# Mutations in a minibinder against a DUF6668 family protein

A helical tryptophan is the most distinctive residue of the binding site on the target, a DUF6668 family protein from Micrococcaceae. Alanines, glycines and several charged residues lie around it. The binder is an 87-residue minibinder.

Target sequence: MSTKEGRLGRFFTTAHDVFWLGVHGGAGESVLAALLGGTACHHRWPARPDEETQHAPATVFLVARQNKRGLDAARLAARDWAAGAHPDVDLQGLVLVADAPGRTPKSLAAATRVISGGVPSTWVVPWIEELRLTGTVDWESMAREPRKVLTALGEAADEALSERTPQ

Starting binder sequence: MSEEEKEKLKKGLEIEKKLVEILKENPELFEKGGAAIFLKDFVEEHKLDVFNEPIAKFFKIVSKKLKEETDDEEVKKKVEEVEKLLQ

Co-folded model of the target and the binder:
Amino acid sequence: MSTKEGRLGRFFTTAHDVFWLGVHGGAGESVLAALLGGTACHHRWPARPDEETQHAPATVFLVARQNKRGLDAARLAARDWAAGAHPDVDLQGLVLVADAPGRTPKSLAAATRVISGGVPSTWVVPWIEELRLTGTVDWESMAREPRKVLTALGEAADEALSERTPQ
Amino acid sequence: MSEEEKEKLKKGLEIEKKLVEILKENPELFEKGGAAIFLKDFVEEHKLDVFNEPIAKFFKIVSKKLKEETDDEEVKKKVEEVEKLLQ
């Protein structure tokens, strides 16, 4: 197992919930939790306290800004999961939040494709100007493009959680 | 490590080897999408020492992505044979 600087820590939880794991500061996990429900995790993987207590794996989406630092952090987190470092985690995919208006630059799109090759699904939430201007956003004021992606993401999160209903 | 865990690891190493051979035989996969690149980086940076559900799921994900990223039916068939080992 590879050990590298920047590996995220863990926190123990028994919650049956969707976890939005922000892989760096300012990734957007708290906004996703406010809009879609679930629990925001700040740079730490949820872990179950004891395998013998038979908790279902935690339902996790990685969250990062779609910029160089965010994609680097997301890639490292995705690799840690792929390497089996987080056996308590059922990784659903990666949510990338645009940090600028306009088209995604080619270098960032290329990095996104590489990470997407190693995770179940990837969502790119387009720029949300209302969040920059006011610090908040609601469903009715949100532009159509980010609203459409977030609606699809919310449906995916609900479906993933229902498949993990405790037995 | 239990005998069950050793047997699972042996199977995981076999699957990894087969996926690596597909990449070696079909270098164009590195030009089509991200799955080949992600898998190559994983294999080069990480030596498998356990084969648990997340790693099995990862191999399933990469296999699915490799099939989606190629138009070569022979490559798809080779990947499908690996997927049978993951069942």

The binder meets the site mainly through helices 3 and 4, with its Pro54, Lys57 and Ile61 against that tryptophan, target Trp81. Every structure and every effect on binding here is a computational prediction, not a measurement. Each variant carries mutations in the binder and is compared with the baseline, the best design so far, from which it is made.

## Glutamate 16 to glutamine and isoleucine 37 to glutamate

Our calculations indicate that these mutations are neutral toward complex formation. Binder position 16, in helix 1, makes no lasting target contact with either side chain. In helix 3, Glu37 rests against target Val114 as isoleucine does, suggesting that this contact tolerates a charged residue. The starting design remains the baseline.

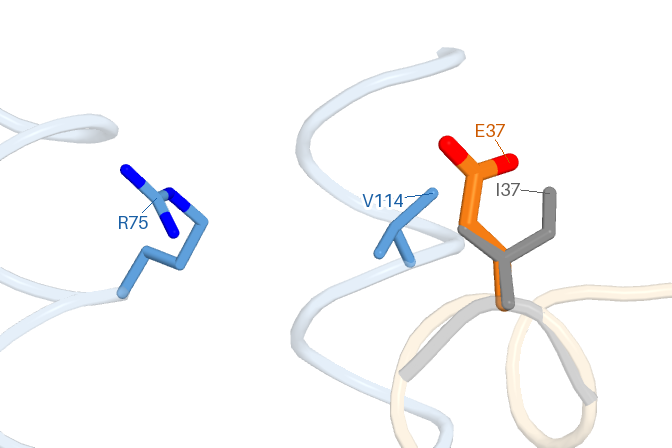
Isoleucine 37 to glutamate near target Arg75 and Val114, with the old side chain gray, the new one orange and target residues blue. Dashes in these pictures mark polar contacts in a single prediction; the text counts only contacts that most of the models share.

## Phenylalanine 38 to histidine and phenylalanine 58 to isoleucine

Following these mutations, the target is predicted to be bound far worse than by the baseline. Binder Phe38 ordinarily lies against target Ala78, Arg79, Val114, Ile115 and Gly118, while binder Phe58 covers target Ala82 and Gly118. The variant cannot be placed reliably. Large nonpolar rings probably suit this surface, although the two effects cannot be separated.

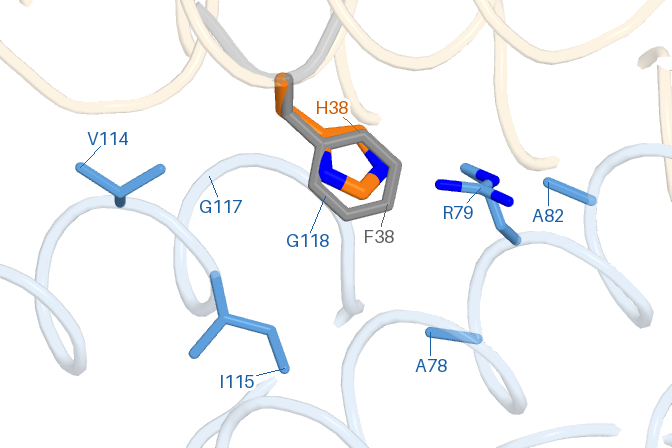
Phenylalanine 38 to histidine, with target Ala78, Arg79, Val114 and Ile115.

## Glycine 34 to glutamate and lysine 65 to serine

In this variant, predicted recognition of the target is far poorer, and no dependable binding arrangement emerges. In the baseline, binder Gly34 grazes target Arg113, Val114 and Gly117, and binder Lys65 touches Gly117 and hydrogen bonds to the target's Ser116 backbone. Glutamate may crowd the close approach, and serine may be too short for the bond.

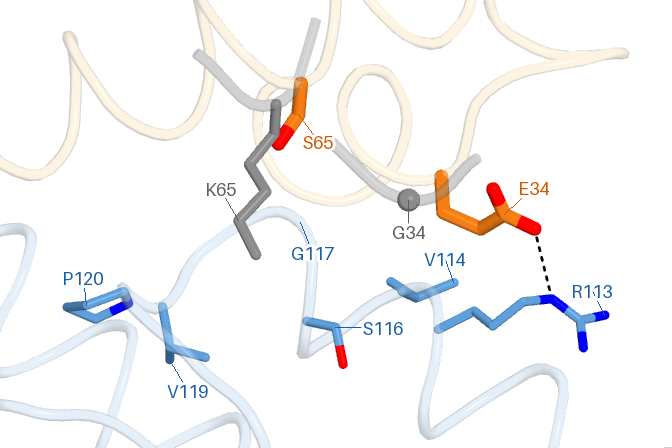
Lysine 65 to serine and glycine 34 to glutamate, with target Arg113, Val114, Ser116 and Gly117.

## Phenylalanine 38 to leucine and aspartate 41 to asparagine

The computed affinity conferred by this pair trails that of the baseline by a wide margin, and the binder's placement is uncertain. Leucine is nonpolar but lacks the flat ring that spans two target helices. Asparagine lacks the charge for binder Asp41's salt bridge to target Arg75. Either loss could be responsible.

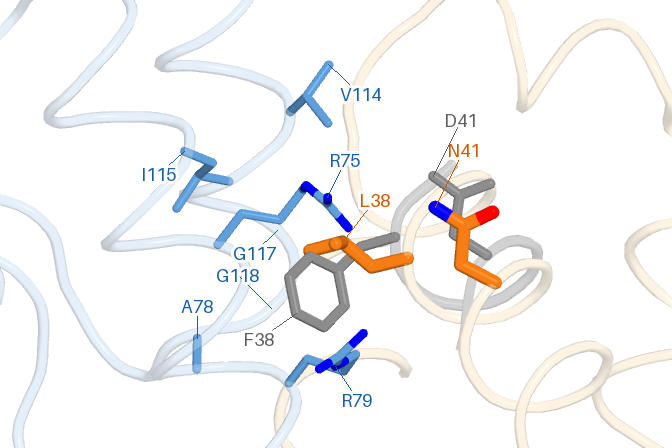
Phenylalanine 38 to leucine and aspartate 41 to asparagine, with target Arg75, Arg79 and Val114.

## Isoleucine 37 to arginine and lysine 57 to leucine

The computed binding call for these mutations is no change, and neither is kept. Binder Arg37 still contacts target Val114, so the position appears to accept either charge. Binder Leu57 only brushes target Trp81, giving up lysine's fuller contact there, its salt bridge to target Asp90 and its hydrogen bond to the target's Leu91 backbone. Those polar links seem dispensable in this setting.

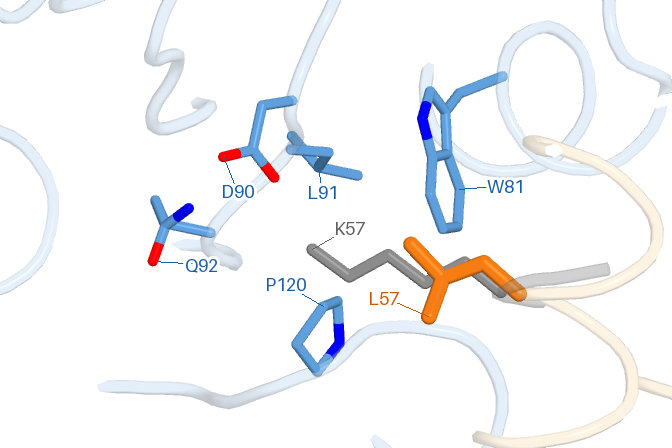
Lysine 57 to leucine, with target Trp81, Asp90 and Leu91.

## Glycine 34 to leucine and glutamate 45 to leucine

Modelled binding after these mutations is far worse than that of the baseline, with no reliable fit to the target. Leu45 cannot form glutamate's salt bridge to target Arg79, and Leu34 adds bulk where helix 3 passes close to target Val114 and Gly117. A second large loss involving binder Gly34 suggests limited room there, without proving it.

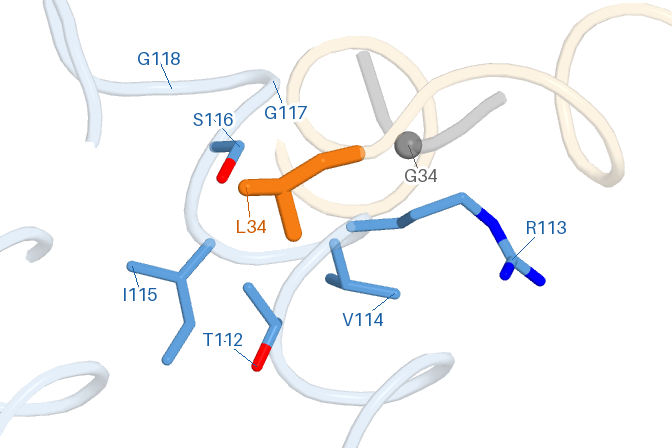
Glycine 34 to leucine, with the variant overlaid on the earlier design's pose beside target Arg113, Val114 and Gly117.

## Glutamate 45 to valine and valine 50 to lysine

Our calculations indicate that these mutations favor complex formation. Binder Val45 replaces the salt bridge to target Arg79 with packing against the same residue. In the binder loop, Lys50 reaches target Gly84, whereas valine has no stable partner, and binder Ile61 gains contact with target Gly118. The wider footprint may explain the gain, though neither mutation is isolated. Both enter the new baseline.

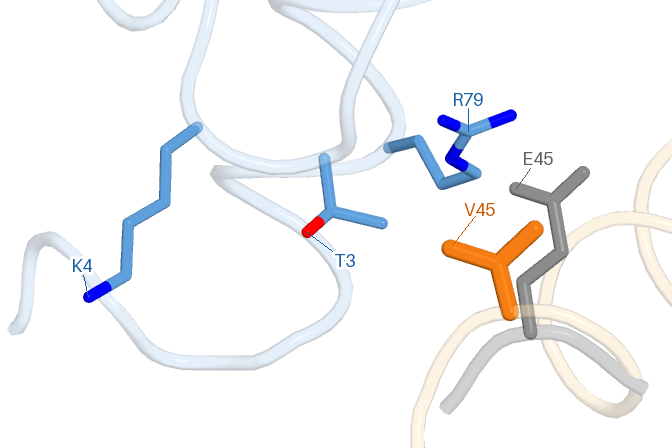
Glutamate 45 to valine, with target Thr3, Lys4 and Arg79.

## Phenylalanine 38 to threonine and histidine 46 to leucine

Following these mutations, the target is expected to be bound far worse than by the new baseline. Binder Leu46 keeps histidine's contacts with target Arg79 and Ala83. Binder Thr38 hydrogen bonds to the target's Val114 backbone and touches Gly117 and Gly118, but loses Ala78, Arg79 and Ile115. Binder Phe42 also loses target Ala83. A hydrogen bond seems a poor substitute for the ring's broad coverage.

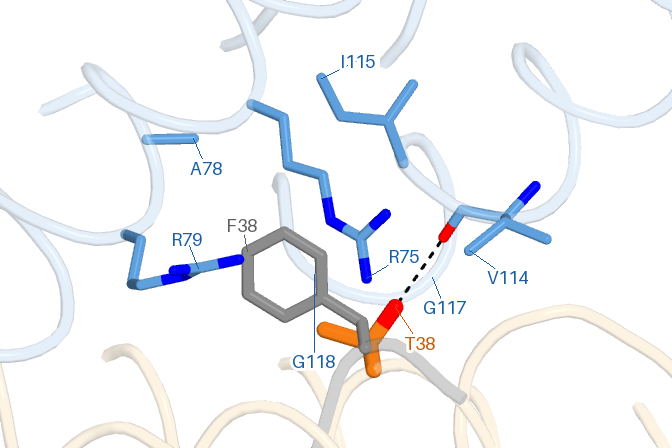
Phenylalanine 38 to threonine, with target Ala78, Arg79, Val114 and Gly118.

## Alanine 35 to leucine and phenylalanine 58 to alanine

In this variant, modelled recognition is far poorer than in the baseline, and the complex is ill defined. Binder Ala35 normally sits against target Gly117, where leucine may not fit. Alanine at binder position 58 removes the ring covering target Ala82 and could leave a gap.

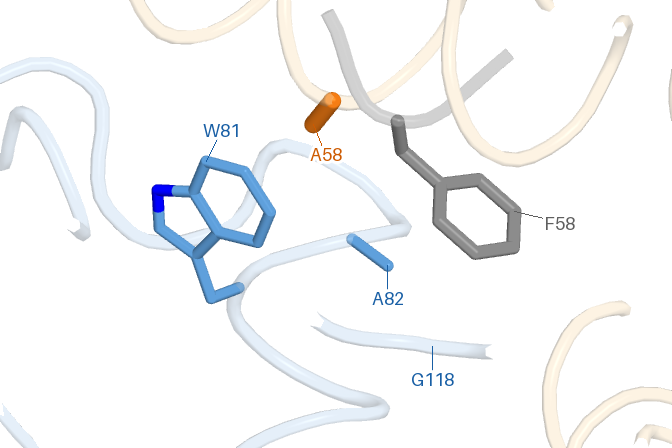
Phenylalanine 58 to alanine, with target Trp81, Ala82 and Gly118.

## Phenylalanine 38 to tyrosine and lysine 50 to histidine

The predicted affinity of this variant trails that of the baseline. Binder Tyr38 retains target Val114, Ile115 and Gly118 but loses Ala78 and Arg79, perhaps because the hydroxyl shifts the ring. Binder His50 only skims target Ala83 and Gly84, and binder Ile61 loses target Gly118, so both mutations may contribute.

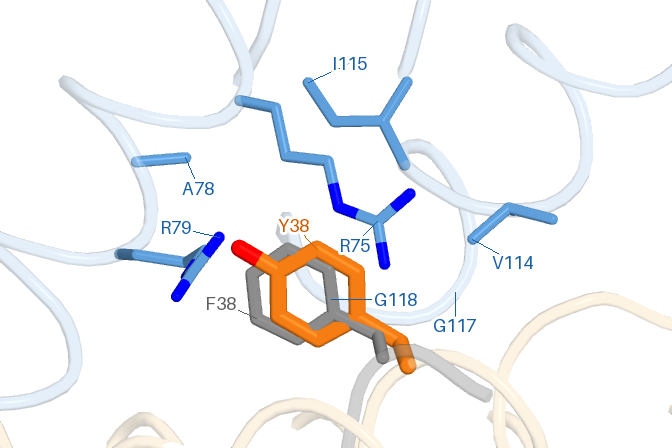
Phenylalanine 38 to tyrosine, with target Ala78, Arg79, Val114 and Ile115.

## Lysine 50 to proline and lysine 57 to arginine

The computed binding call for this pair is a large loss. Binder Arg57 preserves lysine's interactions with target Trp81, Asp90 and Leu91, but binder Pro50 loses target Gly84. Farther away, binder Asp41 and Ile61 part from target Arg75 and Gly118, respectively. Proline's constrained backbone may reshape the loop and disturb both flanking helices.

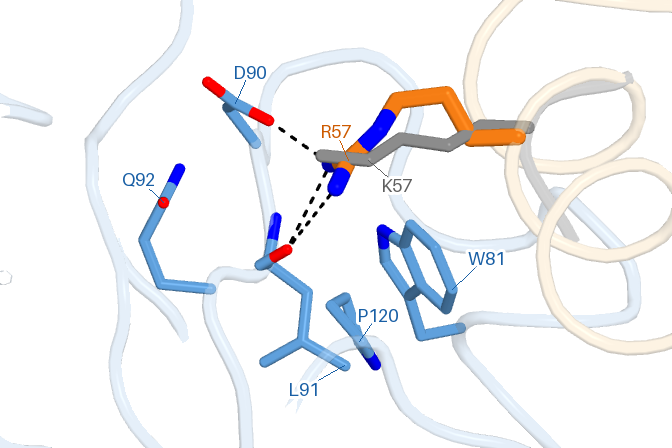
Lysine 57 to arginine, with target Trp81, Asp90 and Leu91.

## Phenylalanine 38 to methionine and lysine 57 to leucine

Predicted binding after these mutations is far worse than that of the baseline. Binder Met38 exchanges target Ala78 and Arg79 for Arg75 and Gly117. Binder Leu57 keeps only target Trp81, which binder Phe58 now also touches. Since Leu57 is tolerated in an earlier variant, replacing the rigid ring with a flexible chain is the likelier cause.

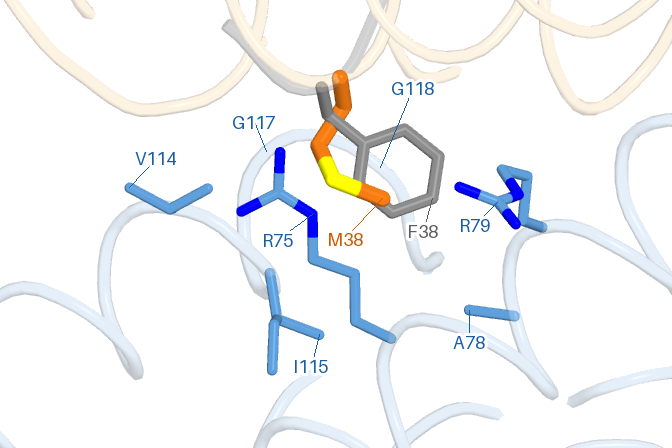
Phenylalanine 38 to methionine, with target Arg75, Ala78, Arg79 and Gly117.

## Lysine 50 to arginine and lysine 65 to arginine

Our calculations indicate that this pair is neutral toward complex formation. Binder Arg50 stays against target Gly84 and adds a hydrogen bond to its backbone. Binder Arg65, like the baseline's lysine, touches target Gly117 and bonds to the backbone of target Ser116, Val119 and Pro120. Binder Phe58 gains target Trp81. Either long, positive side chain appears to serve, and the baseline keeps its lysines.

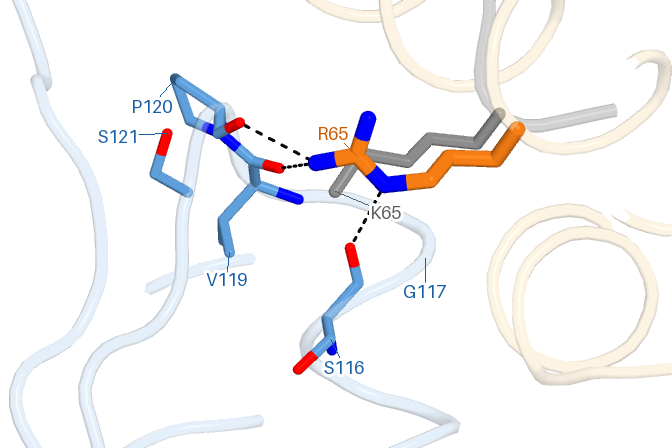
Lysine 65 to arginine, with target Ser116, Gly117, Val119 and Pro120.

## Phenylalanine 38 to tyrosine and lysine 65 to glycine

Following these mutations, the target is predicted to be bound worse than by the baseline. Binder Tyr38 hydrogen bonds to the target's Arg79 backbone but again loses packing against Ala78 and Arg79. Gly65 gives up all of lysine's contacts, and binder Ala35 loses target Gly117. Both tyrosine variants suffer less than the others altered at position 38, consistent with a preference for a six-membered aromatic ring.

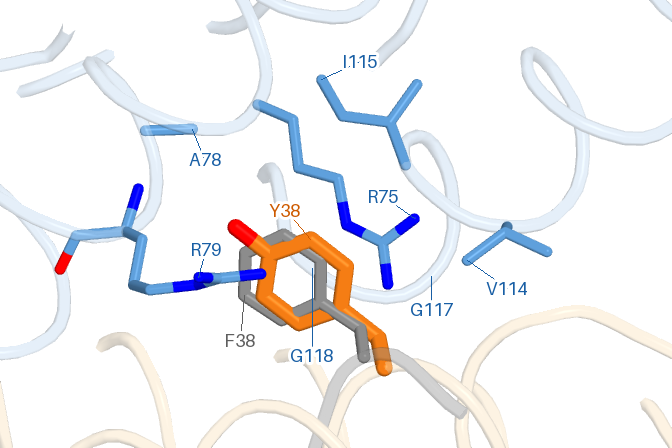
Phenylalanine 38 to tyrosine, with target Arg79, Val114, Ile115 and Gly118.

## Valine 45 to tyrosine and lysine 57 to isoleucine

In this variant, computed recognition is poorer than in the baseline. Binder Tyr45 still meets target Arg79, while binder Ile57 keeps target Trp81 without the polar links to Asp90 and Leu91. Along helix 4, Phe58 gains target Trp81, Pro54 loses it and Ile61 loses target Gly118. The helix may sit differently, but the contacts do not reveal which mutation is costly.

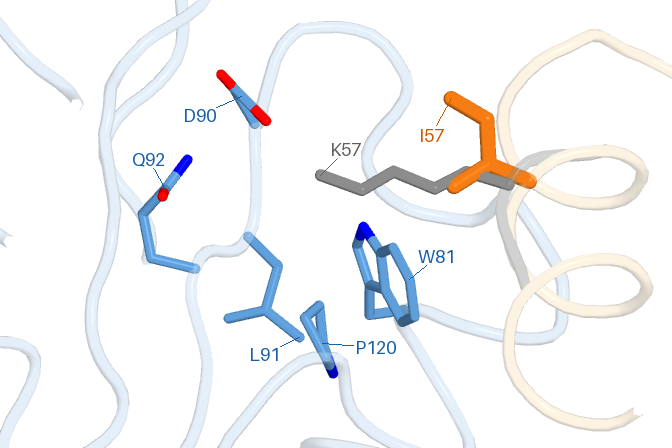
Lysine 57 to isoleucine, with target Trp81, Asp90 and Leu91.

## Glycine 34 to valine and phenylalanine 42 to aspartate

The modelled affinity conferred by these mutations falls far below that of the baseline. Neither new residue holds a target contact, whereas binder Phe42 covers target Ala82 and Ala83, a nonpolar patch probably unsuited to aspartate. Binder Phe38 loses target Ala78 and Arg79, binder Ala35 loses target Gly117, and binder Ile37 picks up Ala78, suggesting that helix 3 shifts.

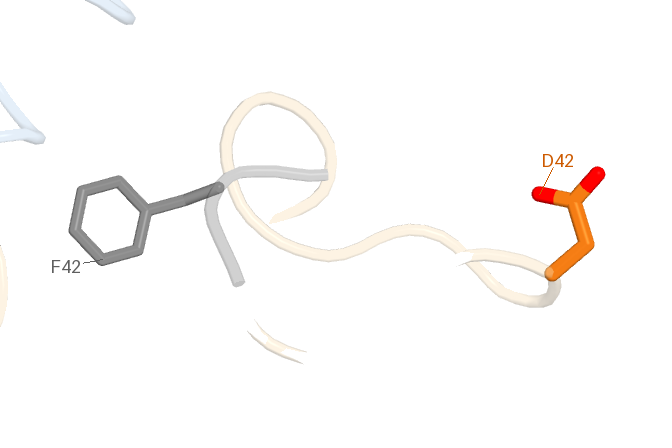
Phenylalanine 42 to aspartate, with the old binder overlaid on the new pose and no target residue near enough to draw.

## Histidine 46 to phenylalanine and isoleucine 55 to threonine

The computed binding call for these mutations is a gain. Binder Phe46 keeps histidine's contacts with target Arg79 and Ala83 through a less polar ring. Binder Thr55 trades packing against target Ala83 and Gly84 for hydrogen bonds to the backbone of Ala82 and Gly84, and binder Asn52 now also rests against Gly84. Such small target residues plausibly leave their backbone accessible to a hydroxyl. Either mutation may account for the gain, and both join the baseline.

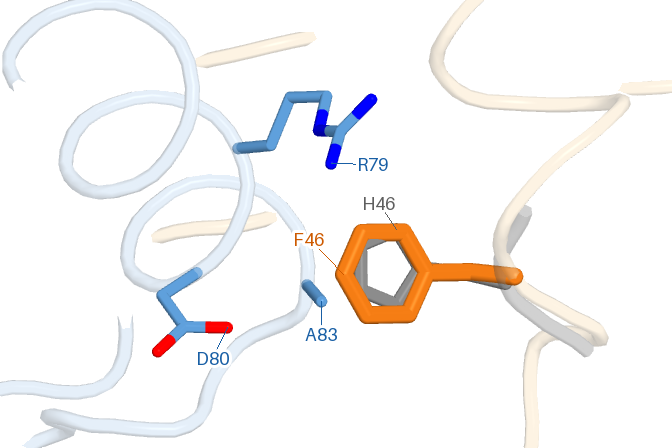
Histidine 46 to phenylalanine, with target Arg79, Asp80 and Ala83.

## Alanine 35 to leucine and asparagine 52 to lysine

Expected binding after these mutations is far worse than that of the baseline, and no trustworthy placement results. Binder Asn52 normally touches target Gly84 and hydrogen bonds to its backbone, which the longer lysine may overshoot. Binder Leu35 features in a second large loss, again consistent with crowding at target Gly117.

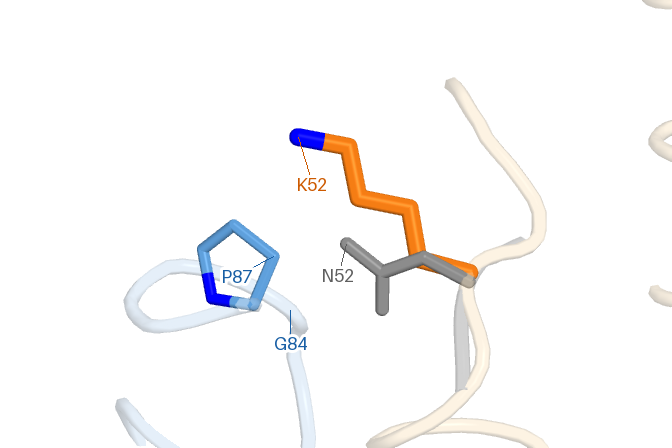
Asparagine 52 to lysine, with target Gly84 and Pro87.

## The resulting design and the target's preferences

The best design carries glutamate 45 to valine, histidine 46 to phenylalanine, valine 50 to lysine and isoleucine 55 to threonine. It is predicted to bind far better than the starting design, and its interface is modelled with confidence.

Final binder sequence: MSEEEKEKLKKGLEIEKKLVEILKENPELFEKGGAAIFLKDFVEVFKLDKFNEPTAKFFKIVSKKLKEETDDEEVKKKVEEVEKLLQ

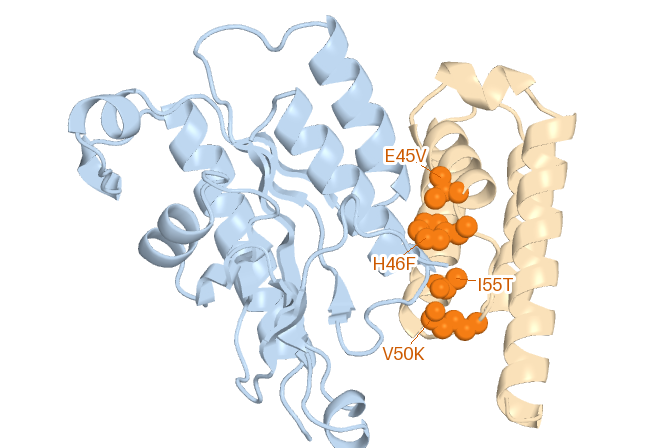
The whole final complex, with the target pale blue, the binder pale orange and side chains that differ from the start as orange spheres.

The predictions favor a binder that lays aromatic rings over the target's small helical residues. Binder Phe38 spans target Ala78, Arg79, Val114, Ile115 and Gly118, while binder Phe42 and Phe58 together cover target Ala82, Ala83 and Gly118. Beside them, nonpolar Val45 and Phe46 lie along target Arg79, which now forms a salt bridge with binder Asp41.

Around this core, the predictions favor polar side chains that reach the target's backbone: short Asn52 and Thr55 near target Gly84, and lysine or arginine at binder positions 50 and 65. Binder position 37 accepts either charge, and Lys57 suits target Trp81 and Asp90, though its salt bridge may be optional. Because the mutations come in pairs, each single-position preference is an inference. With that limit, the predictions argue against replacing Phe38, Phe42 or Phe58, enlarging Gly34 or Ala35, or placing proline at loop position 50 of the binder.